Mutating a minibinder against an ImmA/IrrE peptidase

The target is an ImmA/IrrE family metallo-endopeptidase from Bacillota, possibly a single domain of it.

Target sequence: MHYHKLLTEYAEIPVKEIELQYGFRGLYRNGHIIIDKLQTNVQKRCVLAEELGHHFKTVGNIIDQTKLNNVRQEKIARRWAYNKLIPLPCFVEAYEYGCSNRFEISEFLNVTEEFLQEALERYIEKYGTYIYHKNLIIQFNPLNIFEKREKRYG

Starting binder: MSEEERRRRRRKKRRIKEALEIILDLQIQGKIDITEKQLSEILRSVIGIESDEELRELFIEAMRELFYVR

All structures and binding effects described here are computed predictions, not measurements.

The first mutant is R70S. Binder Arg70 pairs its backbone with target Arg25 and Gly26 and forms salt bridges with Glu50 and Glu118. Swap in serine and the predicted binding is stronger, so this becomes the reference, the design that later mutations build on. Ser70 keeps the pairing and hydrogen-bonds to target Glu50 and Glu51. Removing a bulky positive group near Arg25 may outweigh the lost bridges.

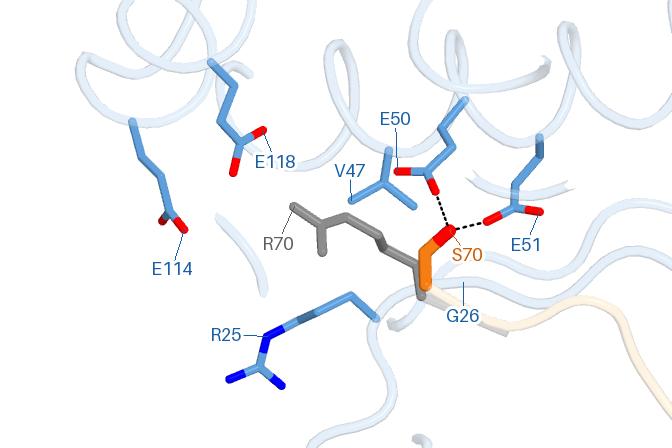
R70S, old side chain gray and new orange, with target residues including Arg25, Glu50 and Glu51 in blue. Dashes in these pictures mark polar contacts in a single prediction; a bond that most other predictions lack is treated as absent in the text.

Q29N shortens a residue in binder helix 1 that has no lasting target contact. By the calculation it appears neutral, and the reference stays. Asn29 finds no partner either, which probably explains why.

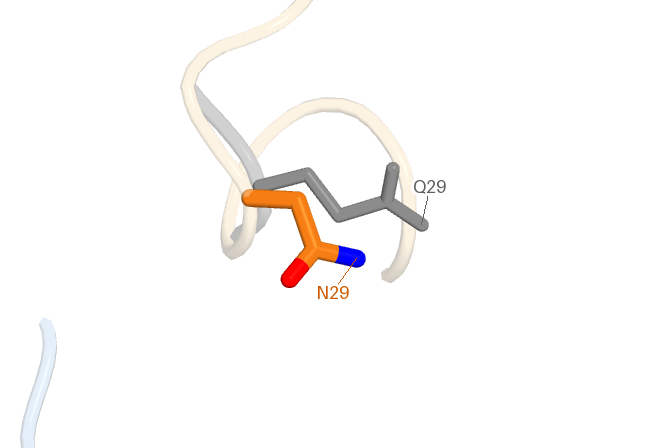
Q29N, with no target residue near enough to draw.

S70E replaces the serine bonded to target Glu50 and Glu51. The predicted effect is unfavorable, and serine stays. Binder Glu70 bonds to target His54 and Arg78, but lies near Glu50, Glu51 and Glu74, whose repulsion likely dominates.

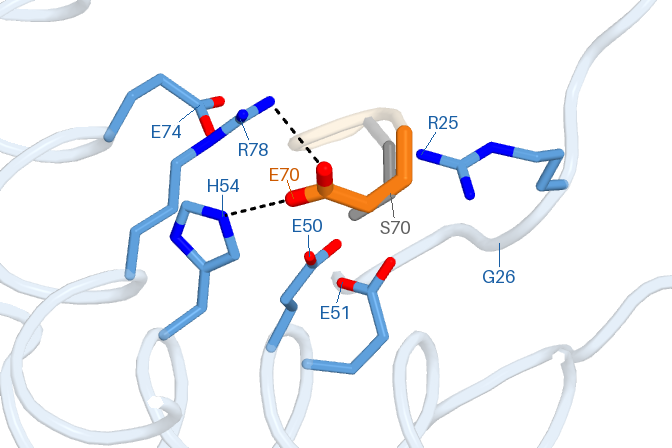
S70E with target Glu50, Glu51, His54, Glu74 and Arg78.

Y68G removes a ring on the binder's strand that rests against target Tyr28, His54, Thr58 and Gln73. This mutant is expected to bind far less readily and is dropped. Gly68 keeps only the backbone pairing with Tyr28. Lost packing and a floppier strand are plausible causes.

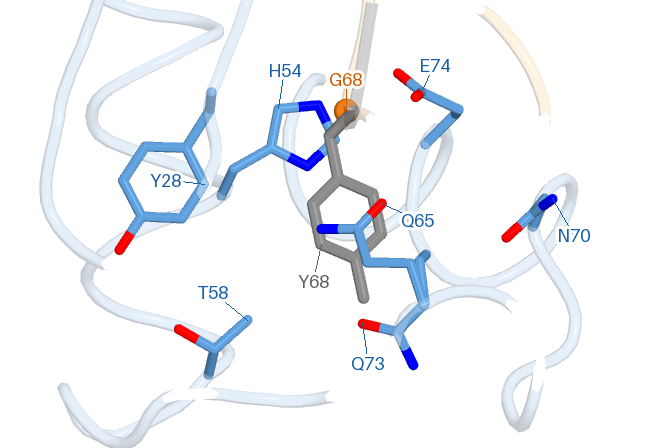
Y68G with target Tyr28, His54, Thr58 and Gln73.

F67M changes a binder loop residue lying against target Leu27 and Arg29. Swap in methionine and the modelled binding is much weaker, so Phe67 remains. Met67 touches the same residues, so the contacts do not explain the loss.

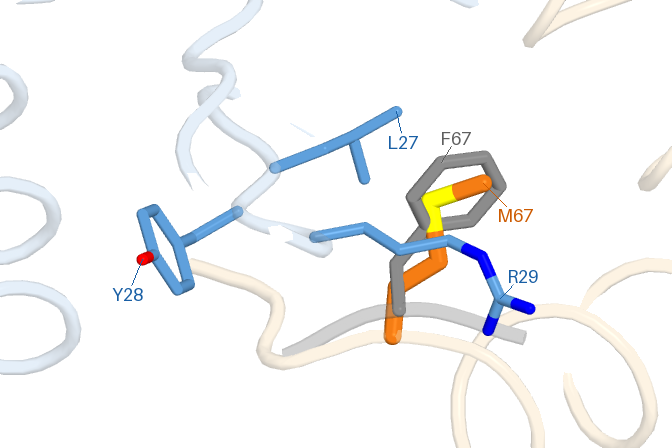
F67M with target Leu27, Tyr28 and Arg29.

Y68S puts a small polar group in place of the ring touching target Tyr28, His54, Thr58 and Gln73. As computed, it appears to compromise binding and is not kept. Ser68 retains the backbone pairing and contact with His54, perhaps why it costs less than glycine.

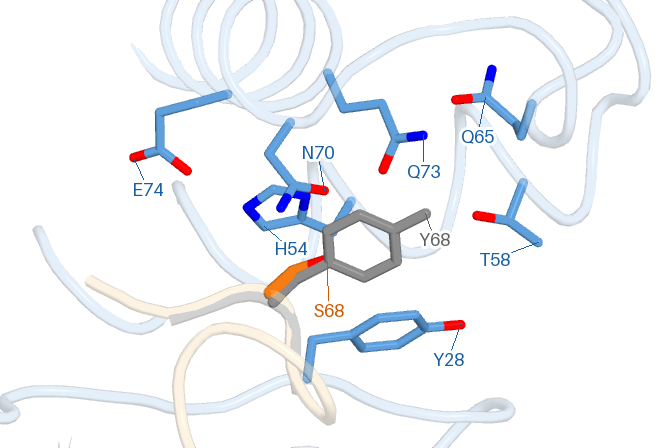
Y68S with target Tyr28, His54, Thr58 and Gln73.

L55M alters a residue in binder helix 3 that grazes target Tyr22. The prediction shows essentially no effect, and the reference stands. Met55 makes no stable contact, suggesting a peripheral position. Binder Ser40 also loses its hydrogen bond to target Gln21, with no evident net cost.

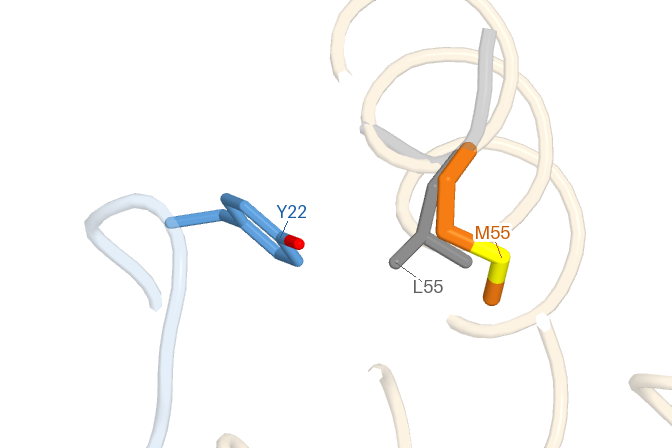
L55M with target Tyr22.

I28L+E36F+R56E changes each binder helix. Ile28 touches target Ile34, Glu36 touches Gln21 near the like-charged Glu19, and Arg56 lies against Tyr22. The mutant is expected to bind more readily and becomes the reference. Leu28 meets target Lys16 and His32, while Glu56 stays against Tyr22. Phe36 contacts target Ile18, Leu20 and Leu27 and pairs its backbone with Glu19. Trading repulsion for hydrophobic contact may help, but no single mutation can be credited.

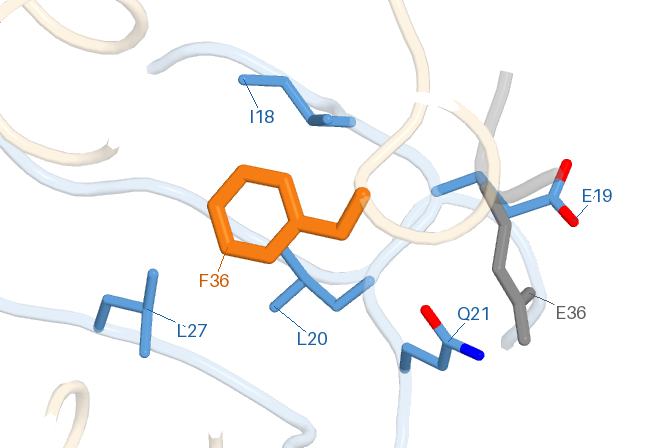
E36F, with the old binder laid onto the new pose, near target Ile18, Glu19, Leu20 and Leu27.

L24A+Q27F changes binder helix 1, where Leu24 brushes target Ile34 and Gln27 touches Ile18. Swap in both and the predicted binding is stronger, giving a new reference. Ala24 has no steady partner, while Phe27 spans target Lys16, Ile18 and Ile34. Binder Asp25 gains a salt bridge to target Arg29, though Phe36 leaves target Ile18 and Leu27. The new ring plausibly covers these nonpolar strand residues better, but its share is not isolated.

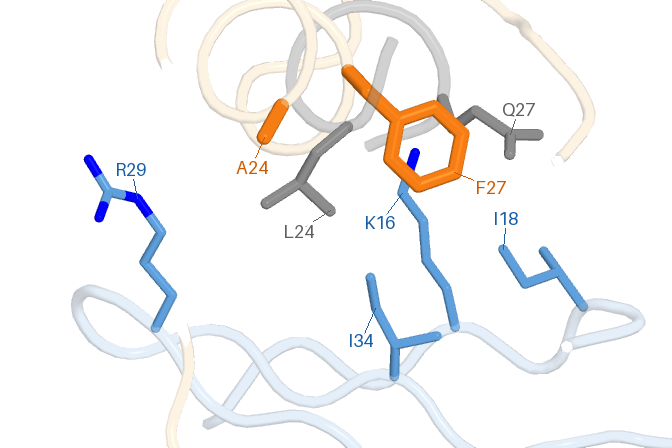
L24A+Q27F with target Lys16, Ile18, Arg29 and Ile34.

F36V+F67G+Y68R replaces three binder rings: Phe36 on the target loop from Leu20 to Phe24, Phe67 on Leu27 and Arg29, and Tyr68 around Tyr28 and His54. The predicted effect is strongly unfavorable, and none is kept. Val36 covers less of the loop, Gly67 hardly reaches the target, and Arg68 keeps Tyr28 and His54 while bonding to target Asn70 and Gln73. New polar bonds apparently cannot repay the combined loss of packing.

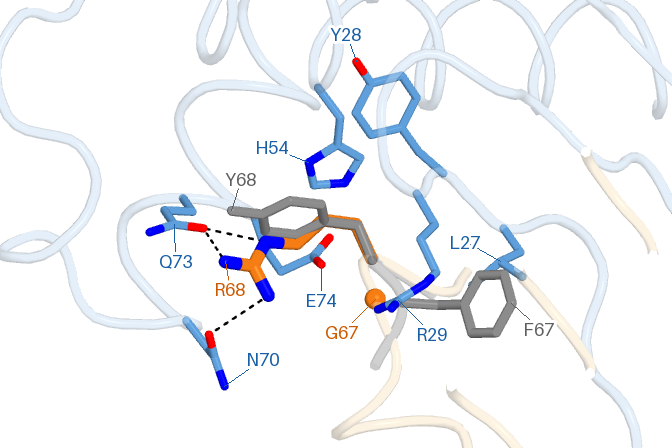
F67G+Y68R with target Leu27, Tyr28, Arg29, His54 and Gln73.

In D25W+E56L+F59Y, binder Asp25 starts out bridged to target Arg29, with Glu56 and Phe59 against target Tyr22. By the calculation, the set appears to compromise binding severely and is discarded. Trp25 trades the bridge for target His32, Leu56 stays on Tyr22, and Tyr59 adds Phe24 and a bond to the Leu20 backbone. The lost charge pair may matter, as may contacts lost by binder Leu28 and Phe36.

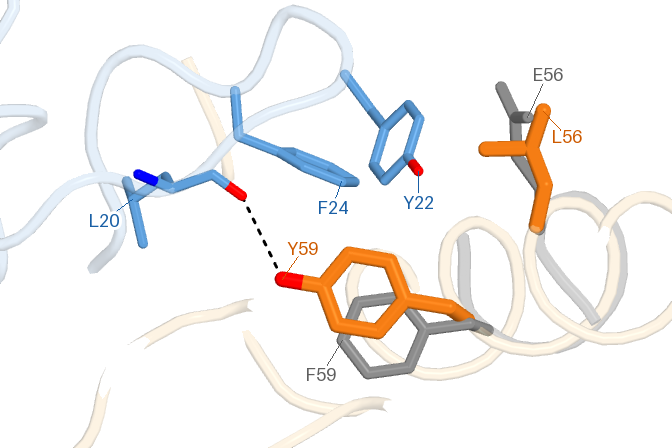
E56L+F59Y with target Leu20, Tyr22 and Phe24.

V69P+S70H alters the binder's strand, where Val69 touches target Phe24 and Leu27 and Ser70 bonds to Glu50 and Glu51. The mutant is expected to bind far less readily, so the reference holds. Pro69 loses Leu27, and His70 loses Glu51. Proline generally suits strands poorly and histidine may be too bulky, but their effects cannot be separated.

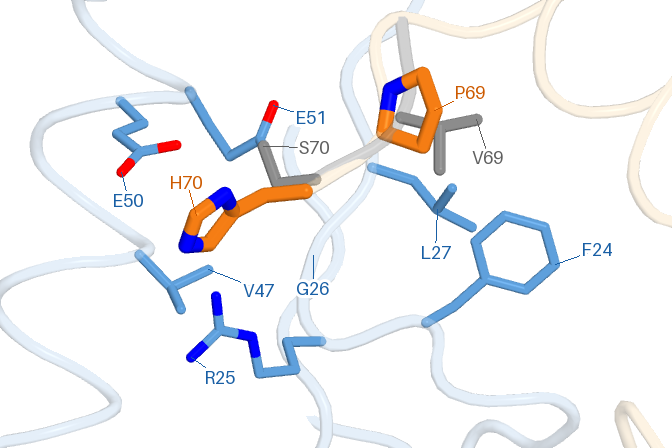
V69P+S70H with target Phe24, Leu27, Glu50 and Glu51.

S40I replaces a serine in binder helix 2 that only skims target Tyr22. Swap in isoleucine and the modelled binding is stronger, making this the reference. Ile40 settles against Tyr22 as binder Phe36 leaves it. A larger hydrophobic side chain probably buries that ring better.

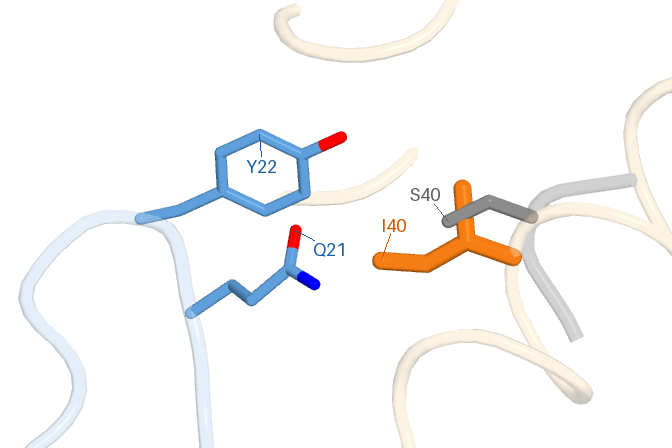
S40I with target Gln21 and Tyr22.

I60T+L66D+F67M involves binder Ile60, on target Tyr22 and Phe24; Leu66, whose backbone bonds to target Arg29; and Phe67, on Leu27 and Arg29. As computed, the set appears neutral and is not adopted. Thr60 keeps only Phe24, Asp66 forms a salt bridge with Arg29, and Met67 retains the packing partners. Since F67M alone is costly in an earlier reference, the bridge or the changed background may compensate.

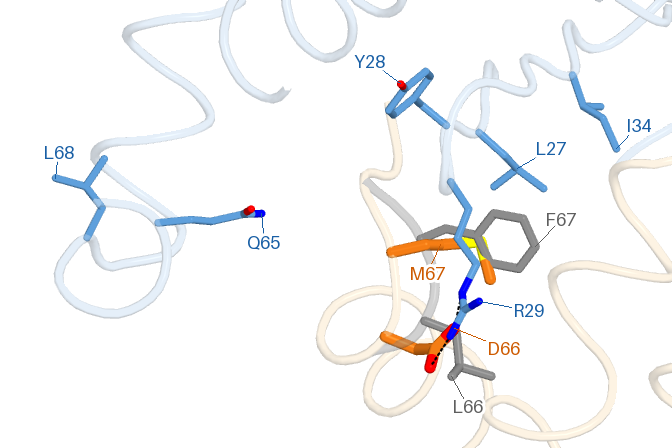
L66D+F67M with target Leu27, Tyr28 and Arg29.

E21D+I40K changes binder Glu21, bridged to target Arg29, and Ile40, resting on target Tyr22. The predicted effect is unfavorable, and the reference stays. Asp21 preserves the bridge, whereas Lys40 scarcely meets Tyr22. Lost packing is a likely cause, although the shorter acid could contribute.

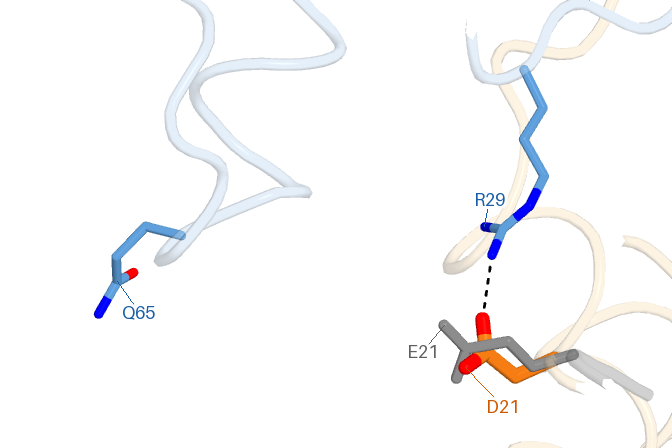
E21D with target Arg29 and Gln65.

Y68H changes the binder ring that now touches target Tyr28, His54, Thr58 and Leu68. The mutant is expected to bind about as before, so tyrosine is retained. His68 keeps the backbone pairing and lies against Tyr28 and His54. Given the glycine and serine results, a ring reaching these residues seems sufficient.

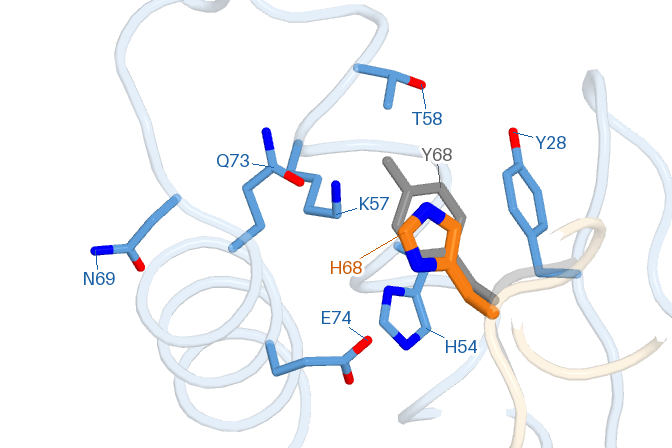
Y68H with target Tyr28, His54 and Thr58.

L28Y+E65I replaces binder Leu28, nestled against target Arg29, His32 and Ile34, and Glu65, which grazes target Gln65 and Leu68. Swap in both and the predicted binding is much weaker, so neither is kept. Ile65 remains marginal. Binder Tyr28 loses Arg29 and the backbone bond to His32, and binder Asp25 loses its salt bridge. The larger ring may displace helix 1, though it is not tested alone.

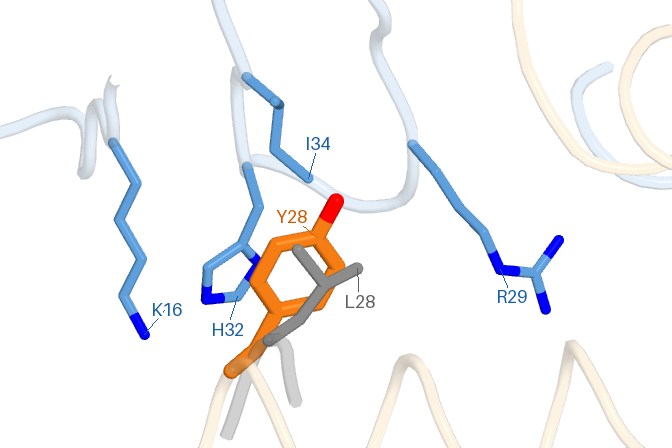
L28Y with target Lys16, Arg29, His32 and Ile34.

The best design carries L24A+Q27F+I28L+E36F+S40I+R56E+R70S. It has a confidently modelled interface and is predicted to bind far better than the start.

Final binder: MSEEERRRRRRKKRRIKEALEIIADLFLQGKIDITFKQLIEILRSVIGIESDEELEELFIEAMRELFYVS

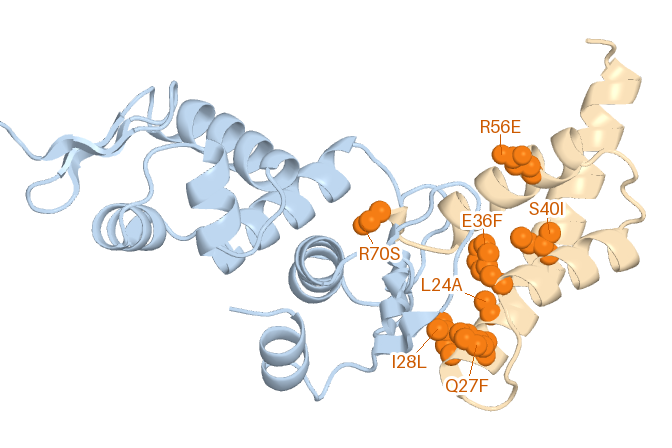
The final complex, target pale blue and binder pale orange, with side chains changed from the start as orange spheres.

The predictions favor a binder strand paired with the backbone of target Arg25, Gly26 and Tyr28. In and beside that strand, they favor phenylalanine at 67, tyrosine or histidine at 68, and a small, neutral serine at 70 facing the target's glutamates, with Val69 left in place.

They also favor hydrophobic cover for the target loop around Tyr22 and Phe24, supplied by binder Phe36, Ile40, Phe59, Ile60 and Met63, of which only Ile40 is tested alone. On helix 1, Phe27 and Leu28 cover the target's strands around Ile18, His32 and Ile34, while acids at 21 and 25 pair with target Arg29.

The predictions disfavor an acid at binder position 70 and a tiny side chain at 68. Combined mutations also caution, less directly, against proline at 69, lysine at 40, glycine at 67 and large aromatics at 25 or 28.